# Step-by-step notes on a 72-residue minibinder for a DUF1844 domain protein

The surface covered by the binder is formed by two helices and a loop of the target, a DUF1844 domain-containing protein from Desulfovibrionaceae. One helix offers Ser37, His38, Val40, Leu41, Gly44, Met45 and Met48. The other offers Glu90, Gln94, Asn97, Leu98 and Glu101. The loop, from Glu53 to Gly60, is rich in proline. The site is therefore a greasy centre with acidic and polar edges. Both the structures and the binding outcomes below are computational estimates drawn from modelled interfaces; nothing has been measured.

Target sequence: MQQPHDTPSSTGNTKDCDCGSGLHDNGGQCLPEVNLSHFVLSLGMTAMFHLGEMPDPQTGSVITDLGLAKHTIDTLSMLKEKTEGNRTPEETKQLENLLFELRMLYVKKSN

Starting binder sequence: MEAFAKFVFEVLYKNYPEHKEIFEELIKKGIGDPREGYREMLKKLGNEEVALAFYVALYFKKKELERKAKSQ

The predicted pose of the binder on its target:
Amino acid sequence: MQQPHDTPSSTGNTKDCDCGSGLHDNGGQCLPEVNLSHFVLSLGMTAMFHLGEMPDPQTGSVITDLGLAKHTIDTLSMLKEKTEGNRTPEETKQLENLLFELRMLYVKKSN
Amino acid sequence: MEAFAKFVFEVLYKNYPEHKEIFEELIKKGIGDPREGYREMLKKLGNEEVALAFYVALYFKKKELERKAKSQ
């Protein structure tokens, strides 16, 4: 690859456009795709596990931690507020439906 | 929870369309044993987050199907 001036497109050598695209780029591992639905999915799964809704696939054990579940639900709530006005209709529906379901489960598990 | 399984599958197919055939094959094999579906997906893709999401979707889909079969 080229010398210092061989990174013209950005100083951020953050121009890795896809994981494994193969260009001599900025080198880092690809960051998670900037995709609200994927991030919301990840948090939703974390909450579901801590609500005791399914066993860990490696151990087969269910581990309920309502404190962590609530923290994750609150994280999703914060995310919904911070993205207000900046979501697709699909993303909005997904986030609203998920929060509704998680909150209902949390109340049920908390008595 | 059927809605959550649907959401998880939607995200997987949208973000990983190149793995569509793998998802479909492992759904057939893994619907009876979601933990096996998790292990096979992790083995094939080496991506724990994808394998975990796949497991979650299978787990709730399996419970939905079992509930419907018993309603007969």
């Amino acid at each position: 690859m080229q010398q210092p001036h061989d990174t013209p497109s950005s100083t951020g050598n953050t121009k890795d456009c896809d994981c494994g695209s193969g260009l001599h780029d900025n080198g880092g591992q690809c960051l998670p795709e900037v995709n609200l639905s994927h991030f919301v999915l990840s948090l939703g799964m974390t909450a579901m596990f801590h609500l005791g809704e399914m066993p860990d696939p490696q151990t087969g054990s269910v581990i309920t931690d309502l404190g962590l579940a609530k923290h994750t639900i609150d994280t999703l709530s914060m995310l919904k507020e911070k993205t207000e006005g900046n979501r697709t209709p699909e993303e909005t529906k997904q986030l609203e439906n998920l929060l509704f379901e998680l909150r209902m489960l949390y109340v049920k598990k908390s008595n | 929870m059927e809605a959550f399984a649907k959401f998880v599958f939607e995200v997987l197919y949208k973000n990983y369309p190149e793995h569509k055939e793998i998802f479909e094959e492992l759904i057939k094999k893994g619907i009876g044993d979601p933990r096996e579906g998790y292990r096979e997906m992790l083995k094939k893709l080496g991506n724990e987050e994808v394998a975990l999401a796949f497991y979650v979707a299978l787990y709730f889909k399996k419970k939905e199907l079992e509930r419907k079969a018993k309603s007969q």

In the starting model, binder helix 1 laid Phe4, Phe7, Val8 and Val11 over the target's greasy centre, while binder Lys14 formed a salt bridge with target Glu90. Binder helix 4 placed Ala53, Tyr55, Val56, Tyr59 and Phe60 against target Met45, Phe49 and the loop. Binder Arg35 and Tyr38, on helix 3, held the loop's far end. This design was the first incumbent.

Step 1. Scored p.Ala3Arg with p.Val8Ala. Predicted verdict: gain. Both mutations, on binder helix 1, were carried forward. Ala3 had only grazed target Glu101, whereas Arg3 lay against target Asn97. Ala8 kept Val8's contact with target Leu41. Nearby, binder Phe7 reached target Ser37 and binder Glu10 gained a hydrogen bond to target Gln94, though binder Tyr16 lost one to target His38. A long, positive side chain probably suited this acidic edge, but the pair was not separated.

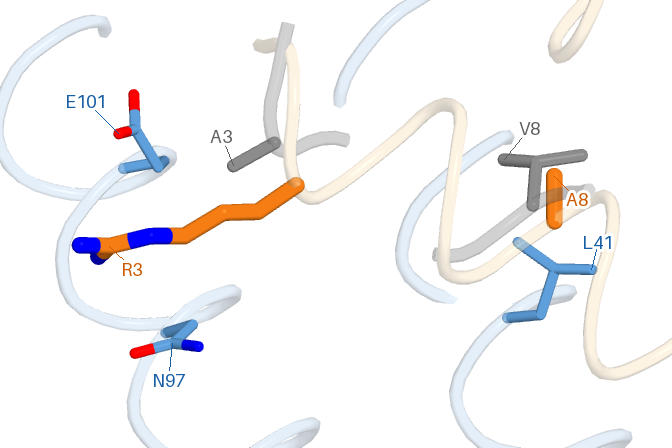
Close-up of p.Ala3Arg and p.Val8Ala near target Leu41, Asn97 and Glu101, with the old side chains gray, the new ones orange and the target's residues blue. These views use one predicted model apiece and draw its polar contacts as dashes; a bond that most other predictions lack is treated as absent in the text.

Step 2. Seemingly, the p.Tyr16Val, p.Arg35Glu variant's predicted affinity for the target, compared with that of the incumbent, was far lower. The incumbent stayed. Loop residue Tyr16 had made slight contact with target His38; Val16 made none. On helix 3, Arg35 had hydrogen-bonded to the backbone of target Pro57 and Gln58 and packed against Pro57 and Gly60. Glu35 kept only the packing on Pro57. A negative charge was probably unwelcome near target Asp56, although the share of each mutation is unknown.

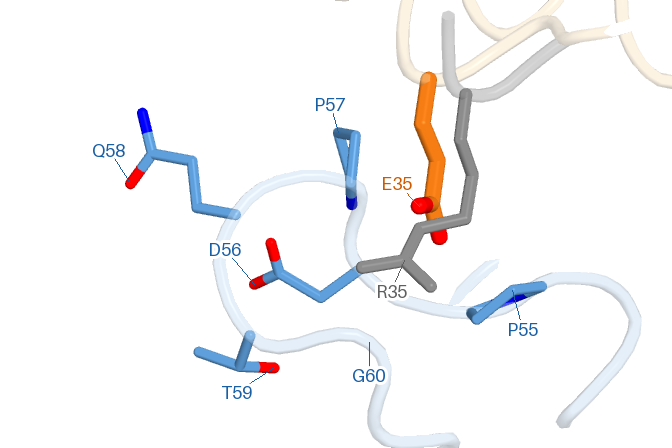
Close-up of p.Arg35Glu beside the target loop from Pro55 to Gly60.

Step 3. The binder with p.Asn15Thr, p.Glu49Gln and p.Val56Tyr was predicted to bind the target less avidly than the incumbent, which was retained. Thr15, on helix 1, kept Asn15's hydrogen bond to target Asn35 and added packing on target Pro32 and His38. On helix 4, Gln49 lost Glu49's contact with target His38. Tyr56 still touched target Met45 and Met54 but gave up Phe49. Tyrosine may simply have been too large for position 56, though three changes were made at once.

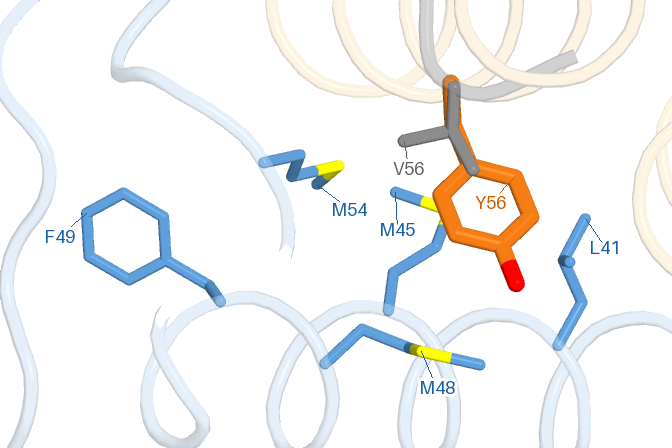
Close-up of p.Val56Tyr near target Leu41, Met45, Met48, Phe49 and Met54.

Step 4. Annotation for the binder: p.Arg3Glu with p.Val11Leu was predicted to make it bind the target much worse. Neither was kept. Arg3 had rested on target Asn97, while Glu3 found no steady partner. Leu11 retained all of Val11's contacts, with target Ser37, His38 and Leu41. Two hydrogen bonds also disappeared, from binder Glu10 to target Gln94 and from binder Asn15 to target Asn35. Glu3 carried the same charge as nearby target Glu101, a likely handicap, but Leu11 was not tested alone.

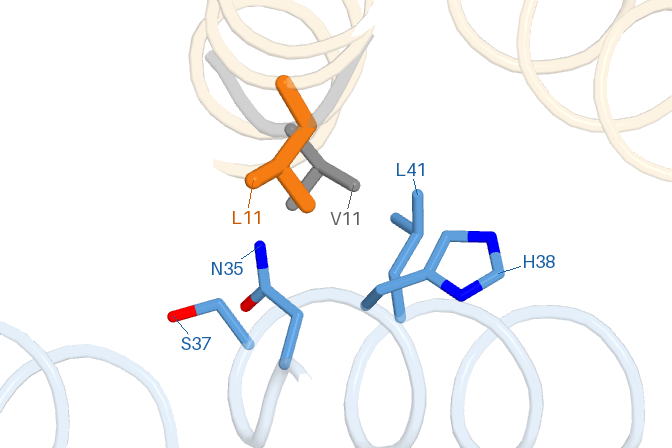
Close-up of p.Val11Leu near target Asn35, Ser37, His38 and Leu41.

Step 5. Scored p.Phe7Tyr, p.Tyr55Met and p.Phe60Lys. Predicted verdict: a large loss. The incumbent stood. Phe7 had packed on target Ser37, Val40, Leu41 and Gln94. Tyr55 had covered target Phe49 and Pro57 and hydrogen-bonded to the backbone of Pro55, and Phe60 had sat on target Met54. The model could not place the variant reliably, so its new contacts cannot be read. Putting a charged lysine where an aromatic ring had met methionine probably hurt, but the blame cannot be divided.

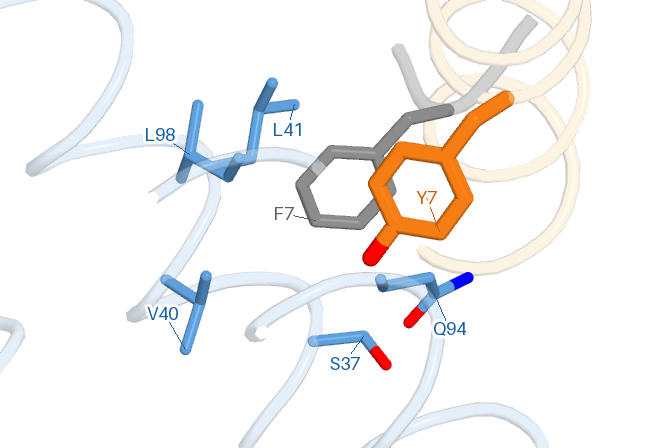
Close-up of p.Phe7Tyr, with the variant laid onto the earlier design's pose, near target Ser37, Val40, Leu41, Gln94 and Leu98.

Step 6. Seemingly, the p.Glu21Gly, p.Glu48Pro, p.Lys63Arg variant's predicted affinity for the target, compared with that of the incumbent, was about the same. The incumbent was left unchanged. Residue 21, on helix 2, touched nothing on the target before or after. On helix 4, Pro48 lost Glu48's hydrogen bond to target Gln58, while Arg63 gained one to the backbone of target Glu53, which Lys63 had hardly met. Binder Leu52 also reached target Met45. The gains and losses may have cancelled out.

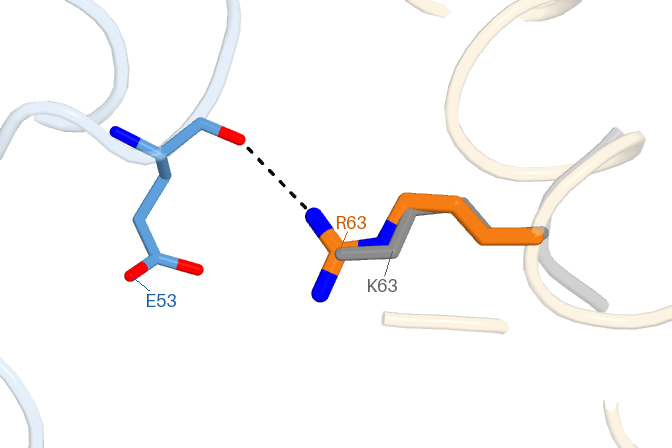
Close-up of p.Lys63Arg near target Glu53.

Step 7. The binder with p.Phe4Met and p.Tyr55Leu was predicted to bind the target far less avidly than the incumbent, which stayed in place. Phe4 had packed across target Leu41, Gly44, Met45, Met48 and Leu98; Met4 touched only Leu98 and Glu101. Leu55 kept target Pro57 and gained Met54, but lost Tyr55's hydrogen bond to the backbone of Pro55, probably because leucine has no polar group to offer. The whole binder shifted, and binder Tyr38 lost its hydrogen bond to target Gln58. The two effects remain entangled.

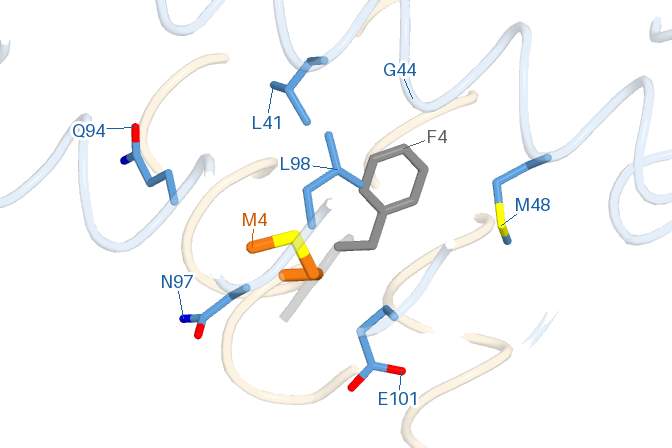
Close-up of p.Phe4Met near target Leu41, Gly44, Met48, Gln94, Asn97, Leu98 and Glu101.

Step 8. Annotation for the binder: p.Arg3Phe with p.Glu10Phe was predicted to make it bind the target no differently, to within a small margin. The incumbent kept Arg3 and Glu10. Phe3 packed on target Gln94, Asn97 and Leu98, a broader footing than Arg3 had on Asn97. Glu10 had hydrogen-bonded to target Gln94 while sitting close to the like charge of target Glu90; Phe10 packed on both. Added ring contact may have made up for the polar interactions lost.

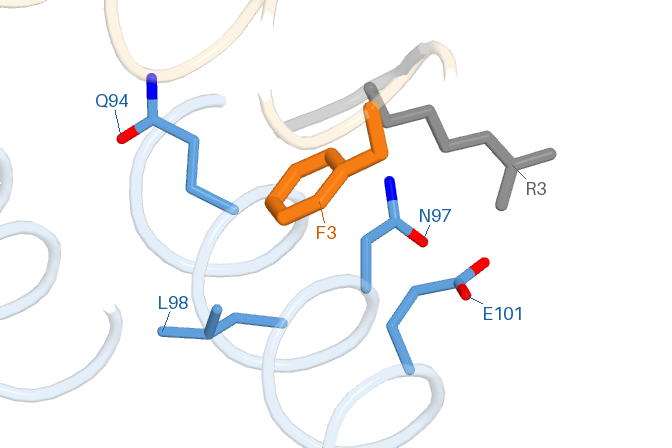
Close-up of p.Arg3Phe near target Gln94, Asn97, Leu98 and Glu101.

Step 9. Scored p.Arg3Lys, p.Phe4Tyr and p.Phe7Met. Predicted verdict: a large loss. None was adopted. Lys3 only skimmed target Asn97 and Glu101. Tyr4 gained hydrogen bonds to the backbone of target Leu41 and Met45 and kept most of Phe4's packing, though not that on Met45. Met7 held target Val40, Leu41 and Gln94 but let go of Ser37. Tyrosine's polar hydroxyl may have suited this greasy centre poorly, yet the contacts alone do not account for so large a drop.

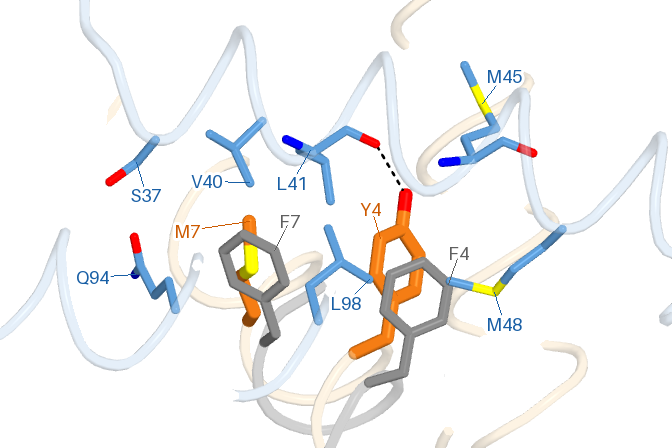
Close-up of p.Phe4Tyr and p.Phe7Met near target Ser37, Val40, Leu41, Met45, Met48, Gln94 and Leu98.

Step 10. Seemingly, the p.Glu18Gln, p.Val56Ala variant's predicted affinity for the target, compared with that of the incumbent, was higher. Both mutations were carried forward. Residue 18, in a loop, met nothing on the target in either form. Ala56, on helix 4, kept target Met45 and Met54 and released Phe49. Elsewhere, binder Tyr16 regained a hydrogen bond to target His38 and packed on it, and binder Tyr55 added target Pro55. A small apolar side chain may have eased crowding at position 56, but Gln18 was not ruled out as a contributor.

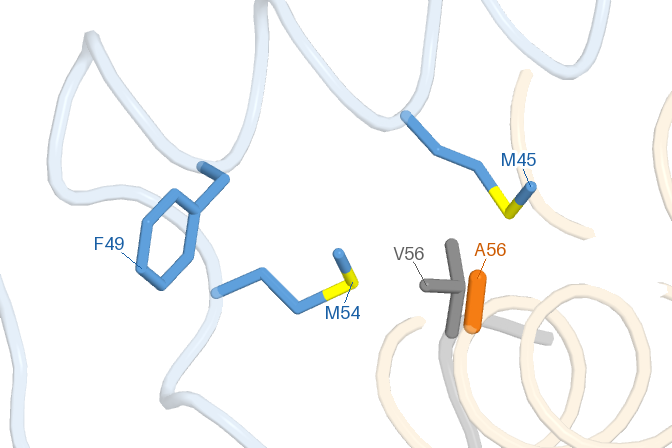
Close-up of p.Val56Ala near target Met45, Phe49 and Met54.

Step 11. The binder with p.Gln18Trp, p.Arg35Met and p.Tyr59His was predicted to bind the target about as avidly as the incumbent, which was kept. Trp18 found new packing on target Cys17, Cys19 and Cys30. Met35 lost Arg35's hydrogen bonds to the loop backbone but still packed on target Pro57 and Gly60. His59, on helix 4, held target Met54 and Pro55 and added a hydrogen bond to the backbone of Glu53. Methionine's long, apolar chain probably preserved enough contact at position 35, perhaps with help from the other two changes.

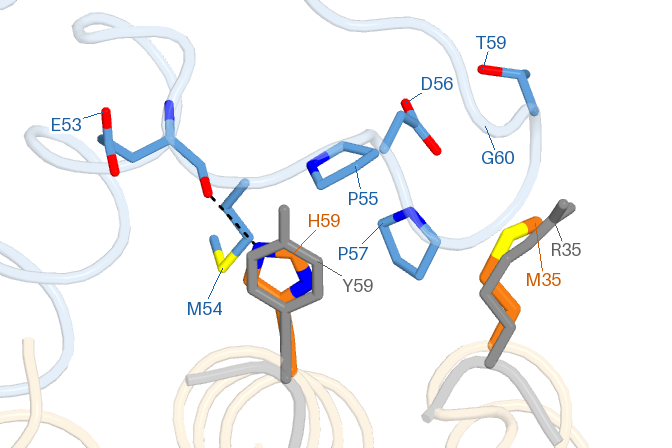
Close-up of p.Arg35Met and p.Tyr59His near target Glu53, Met54, Pro55, Asp56, Pro57, Thr59 and Gly60.

Step 12. Annotation for the binder: p.His19Phe, p.Tyr55Asn and p.Phe60Ile were together predicted to make it bind the target much worse. The incumbent remained. Residue 19 had no target contact in either form. Asn55 kept only target Pro57, losing Met54, Pro55 and the hydrogen bond to Pro55's backbone. Ile60 grazed target Met48 and Met54, where Phe60 had packed firmly on both and on Glu53. The likely cause was the loss of aromatic surface from helix 4, at one position or both.

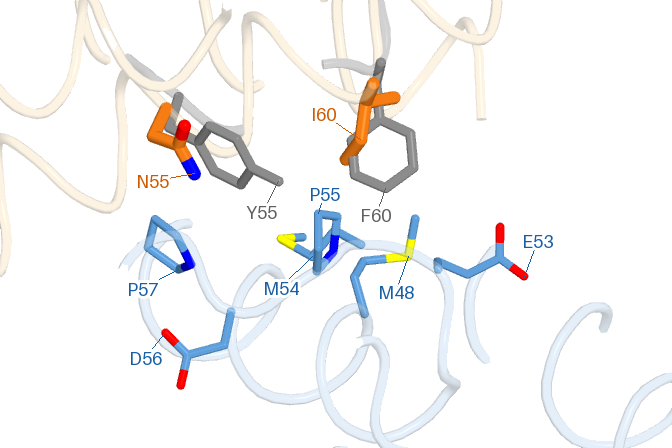
Close-up of p.Tyr55Asn and p.Phe60Ile near target Met48, Glu53, Met54, Pro55, Asp56 and Pro57.

Step 13. Scored p.His19Val, p.Arg35Ser and p.Ala56Ser. Predicted verdict: a large loss. All three were dropped. Val19, like His19, stayed clear of the target. Ser35 kept a hydrogen bond to the backbone of target Pro57 and some packing there, but lost Gln58 and Gly60. Ser56 touched the same target residues as Ala56, Met45 and Met54. Serine was probably too short to replace arginine at position 35, while its polarity at position 56 may also have counted.

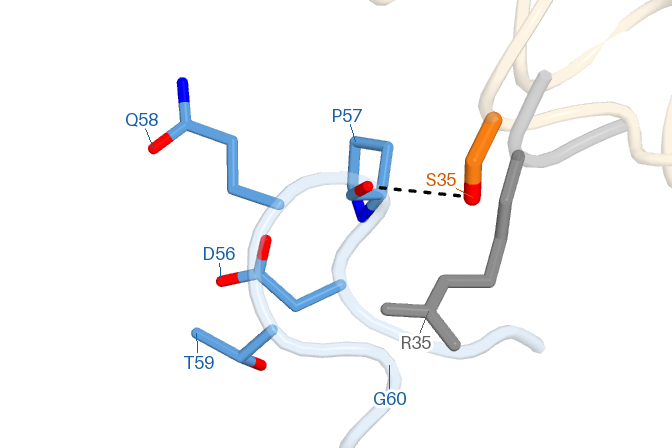
Close-up of p.Arg35Ser near target Asp56, Pro57, Gln58, Thr59 and Gly60.

Step 14. Seemingly, the p.Phe9Leu, p.Glu25Arg variant's predicted affinity for the target, compared with that of the incumbent, was lower. The incumbent held. Neither position, on helix 1 or helix 2, touched the target before or after. Binder Glu10 lost its hydrogen bond to target Gln94, yet binder Tyr16 gained one to the backbone of target Glu33 and binder Glu49 gained one to target Ser42. The contacts do not explain the loss.

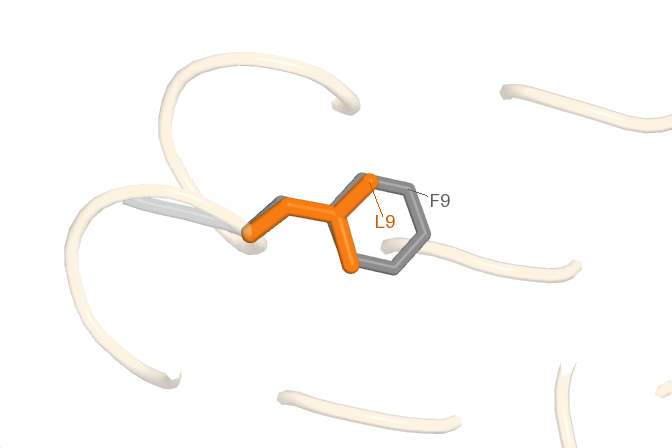
Close-up of p.Phe9Leu, with no target residue close enough to be drawn.

Step 15. The binder with p.Leu42Lys and p.Leu45Met was predicted to bind the target about as avidly as the incumbent, which was not replaced. Both positions lie on helix 3 and had been free of the target. Lys42 remained so, while Met45 packed on target Cys30 and formed a backbone-to-backbone hydrogen bond with it. Binder Tyr16 also gained a hydrogen bond to the backbone of target Glu33, but binder Glu10 lost its bond to target Gln94 and binder Tyr55 lost target Pro55. These changes may have offset one another.

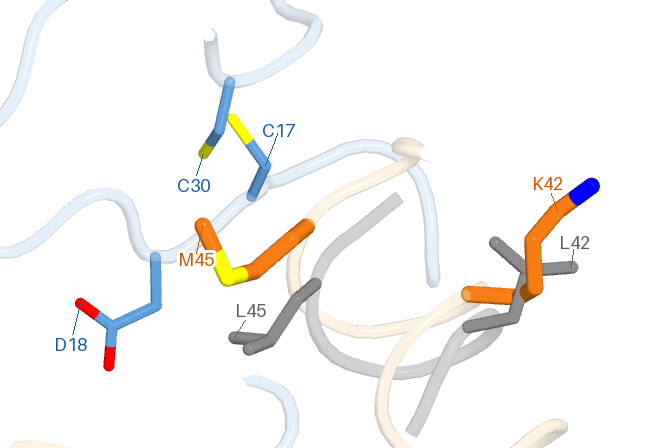
Close-up of p.Leu45Met and p.Leu42Lys, with the old binder laid onto the new pose, near target Cys17, Asp18 and Cys30.

Step 16. Annotation for the binder: p.Asn47Glu with p.Phe60Val was predicted to make it bind the target worse. The incumbent was unchanged. Residue 47, in a loop, had no target contact in either form. Val60 only brushed target Met48 and Met54 and lost Glu53. At the other end of the interface, the backbone hydrogen bond from binder Met1 to target Glu101 vanished. Valine probably offered too little surface to stand in for phenylalanine, though Glu47 was not excluded as a cause.

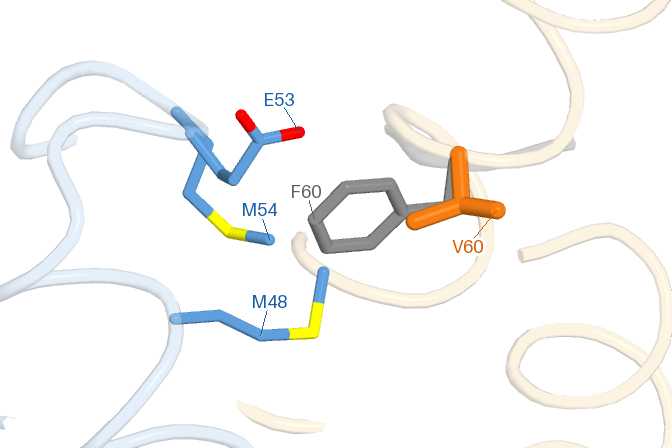
Close-up of p.Phe60Val near target Met48, Glu53 and Met54.

Step 17. Scored p.Met1Gly, p.Gly30Thr and p.Lys61Leu. Predicted verdict: gain. All three were carried forward. Gly1 kept the backbone hydrogen bond to target Glu101 but gave up Met1's packing on target Leu105. Thr30, on helix 2, and Leu61, on helix 4, made no target contact, as before. Binder Tyr16 also stopped packing on target His38. The interface contacts shrank slightly, so they do not explain the improvement, and no single mutation can be credited.

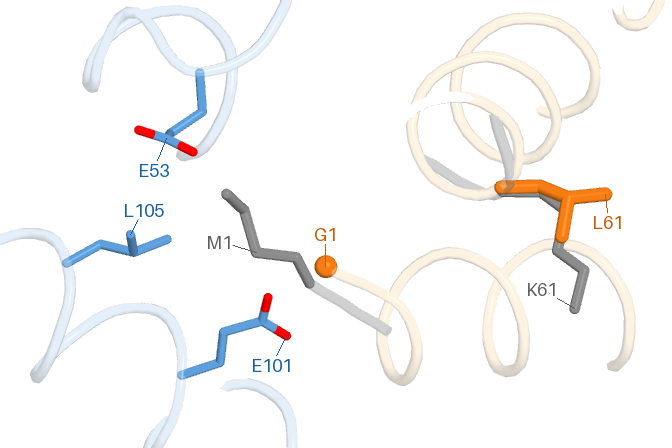
Close-up of p.Met1Gly and p.Lys61Leu near target Glu53, Glu101 and Leu105.

Step 18. Seemingly, the p.Arg3Val, p.Ala56Pro variant's predicted affinity for the target, compared with that of the incumbent, was far lower. Neither mutation was kept. Val3 packed on target Asn97, which Arg3 had only grazed along with Glu101. Pro56 still touched target Met45 and Met54, but neighbouring binder Ala53 lost Met45. Proline generally fits poorly inside a helix, which may have disturbed helix 4, although Val3 also removed a positive charge.

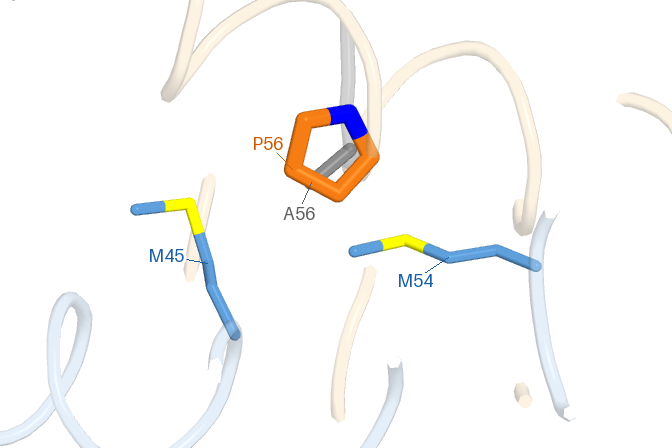
Close-up of p.Ala56Pro near target Met45 and Met54.

The best design overall was therefore the incumbent from step 17, carrying p.Met1Gly, p.Ala3Arg, p.Val8Ala, p.Glu18Gln, p.Gly30Thr, p.Val56Ala and p.Lys61Leu. It was predicted to bind far better than the starting design, through a confidently modelled interface.

Final binder sequence: GERFAKFAFEVLYKNYPQHKEIFEELIKKTIGDPREGYREMLKKLGNEEVALAFYAALYFLKKELERKAKSQ

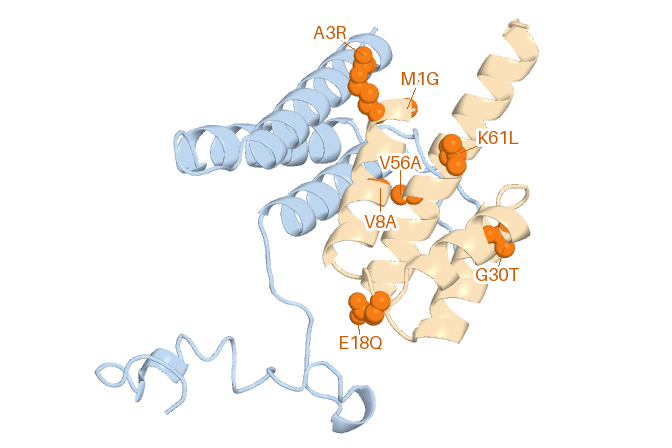
The whole final complex, with the target pale blue, the binder pale orange and the side chains that differ from the start shown as orange spheres.

What this target wants from a binder, as far as the predictions go, is an aromatic and apolar face with a few polar anchors. They favor phenylalanine at binder positions 4 and 7, over target Leu41 and its neighbours; methionine and tyrosine appeared there only in losing combinations. They favor Tyr55 and Phe60 against the target's 53–57 loop and Met48. Smaller, polar or charged replacements at those two positions always accompanied a loss. Position 56 seems to want a small apolar residue: alanine came with a gain, whereas tyrosine, serine and proline came with losses.

At the edges, Arg3 suits the acidic surroundings of target Glu101. Phenylalanine was tolerated there, but glutamate is best avoided. Arg35 anchors the loop backbone; methionine passed in company, while glutamate and serine did not. Lys14, paired with target Glu90, and Tyr38, on target Pro57 and Gln58, were never varied, so keeping them is prudent rather than proven. Since every step combined mutations, these preferences remain predictions about sets of changes, not verdicts on single residues.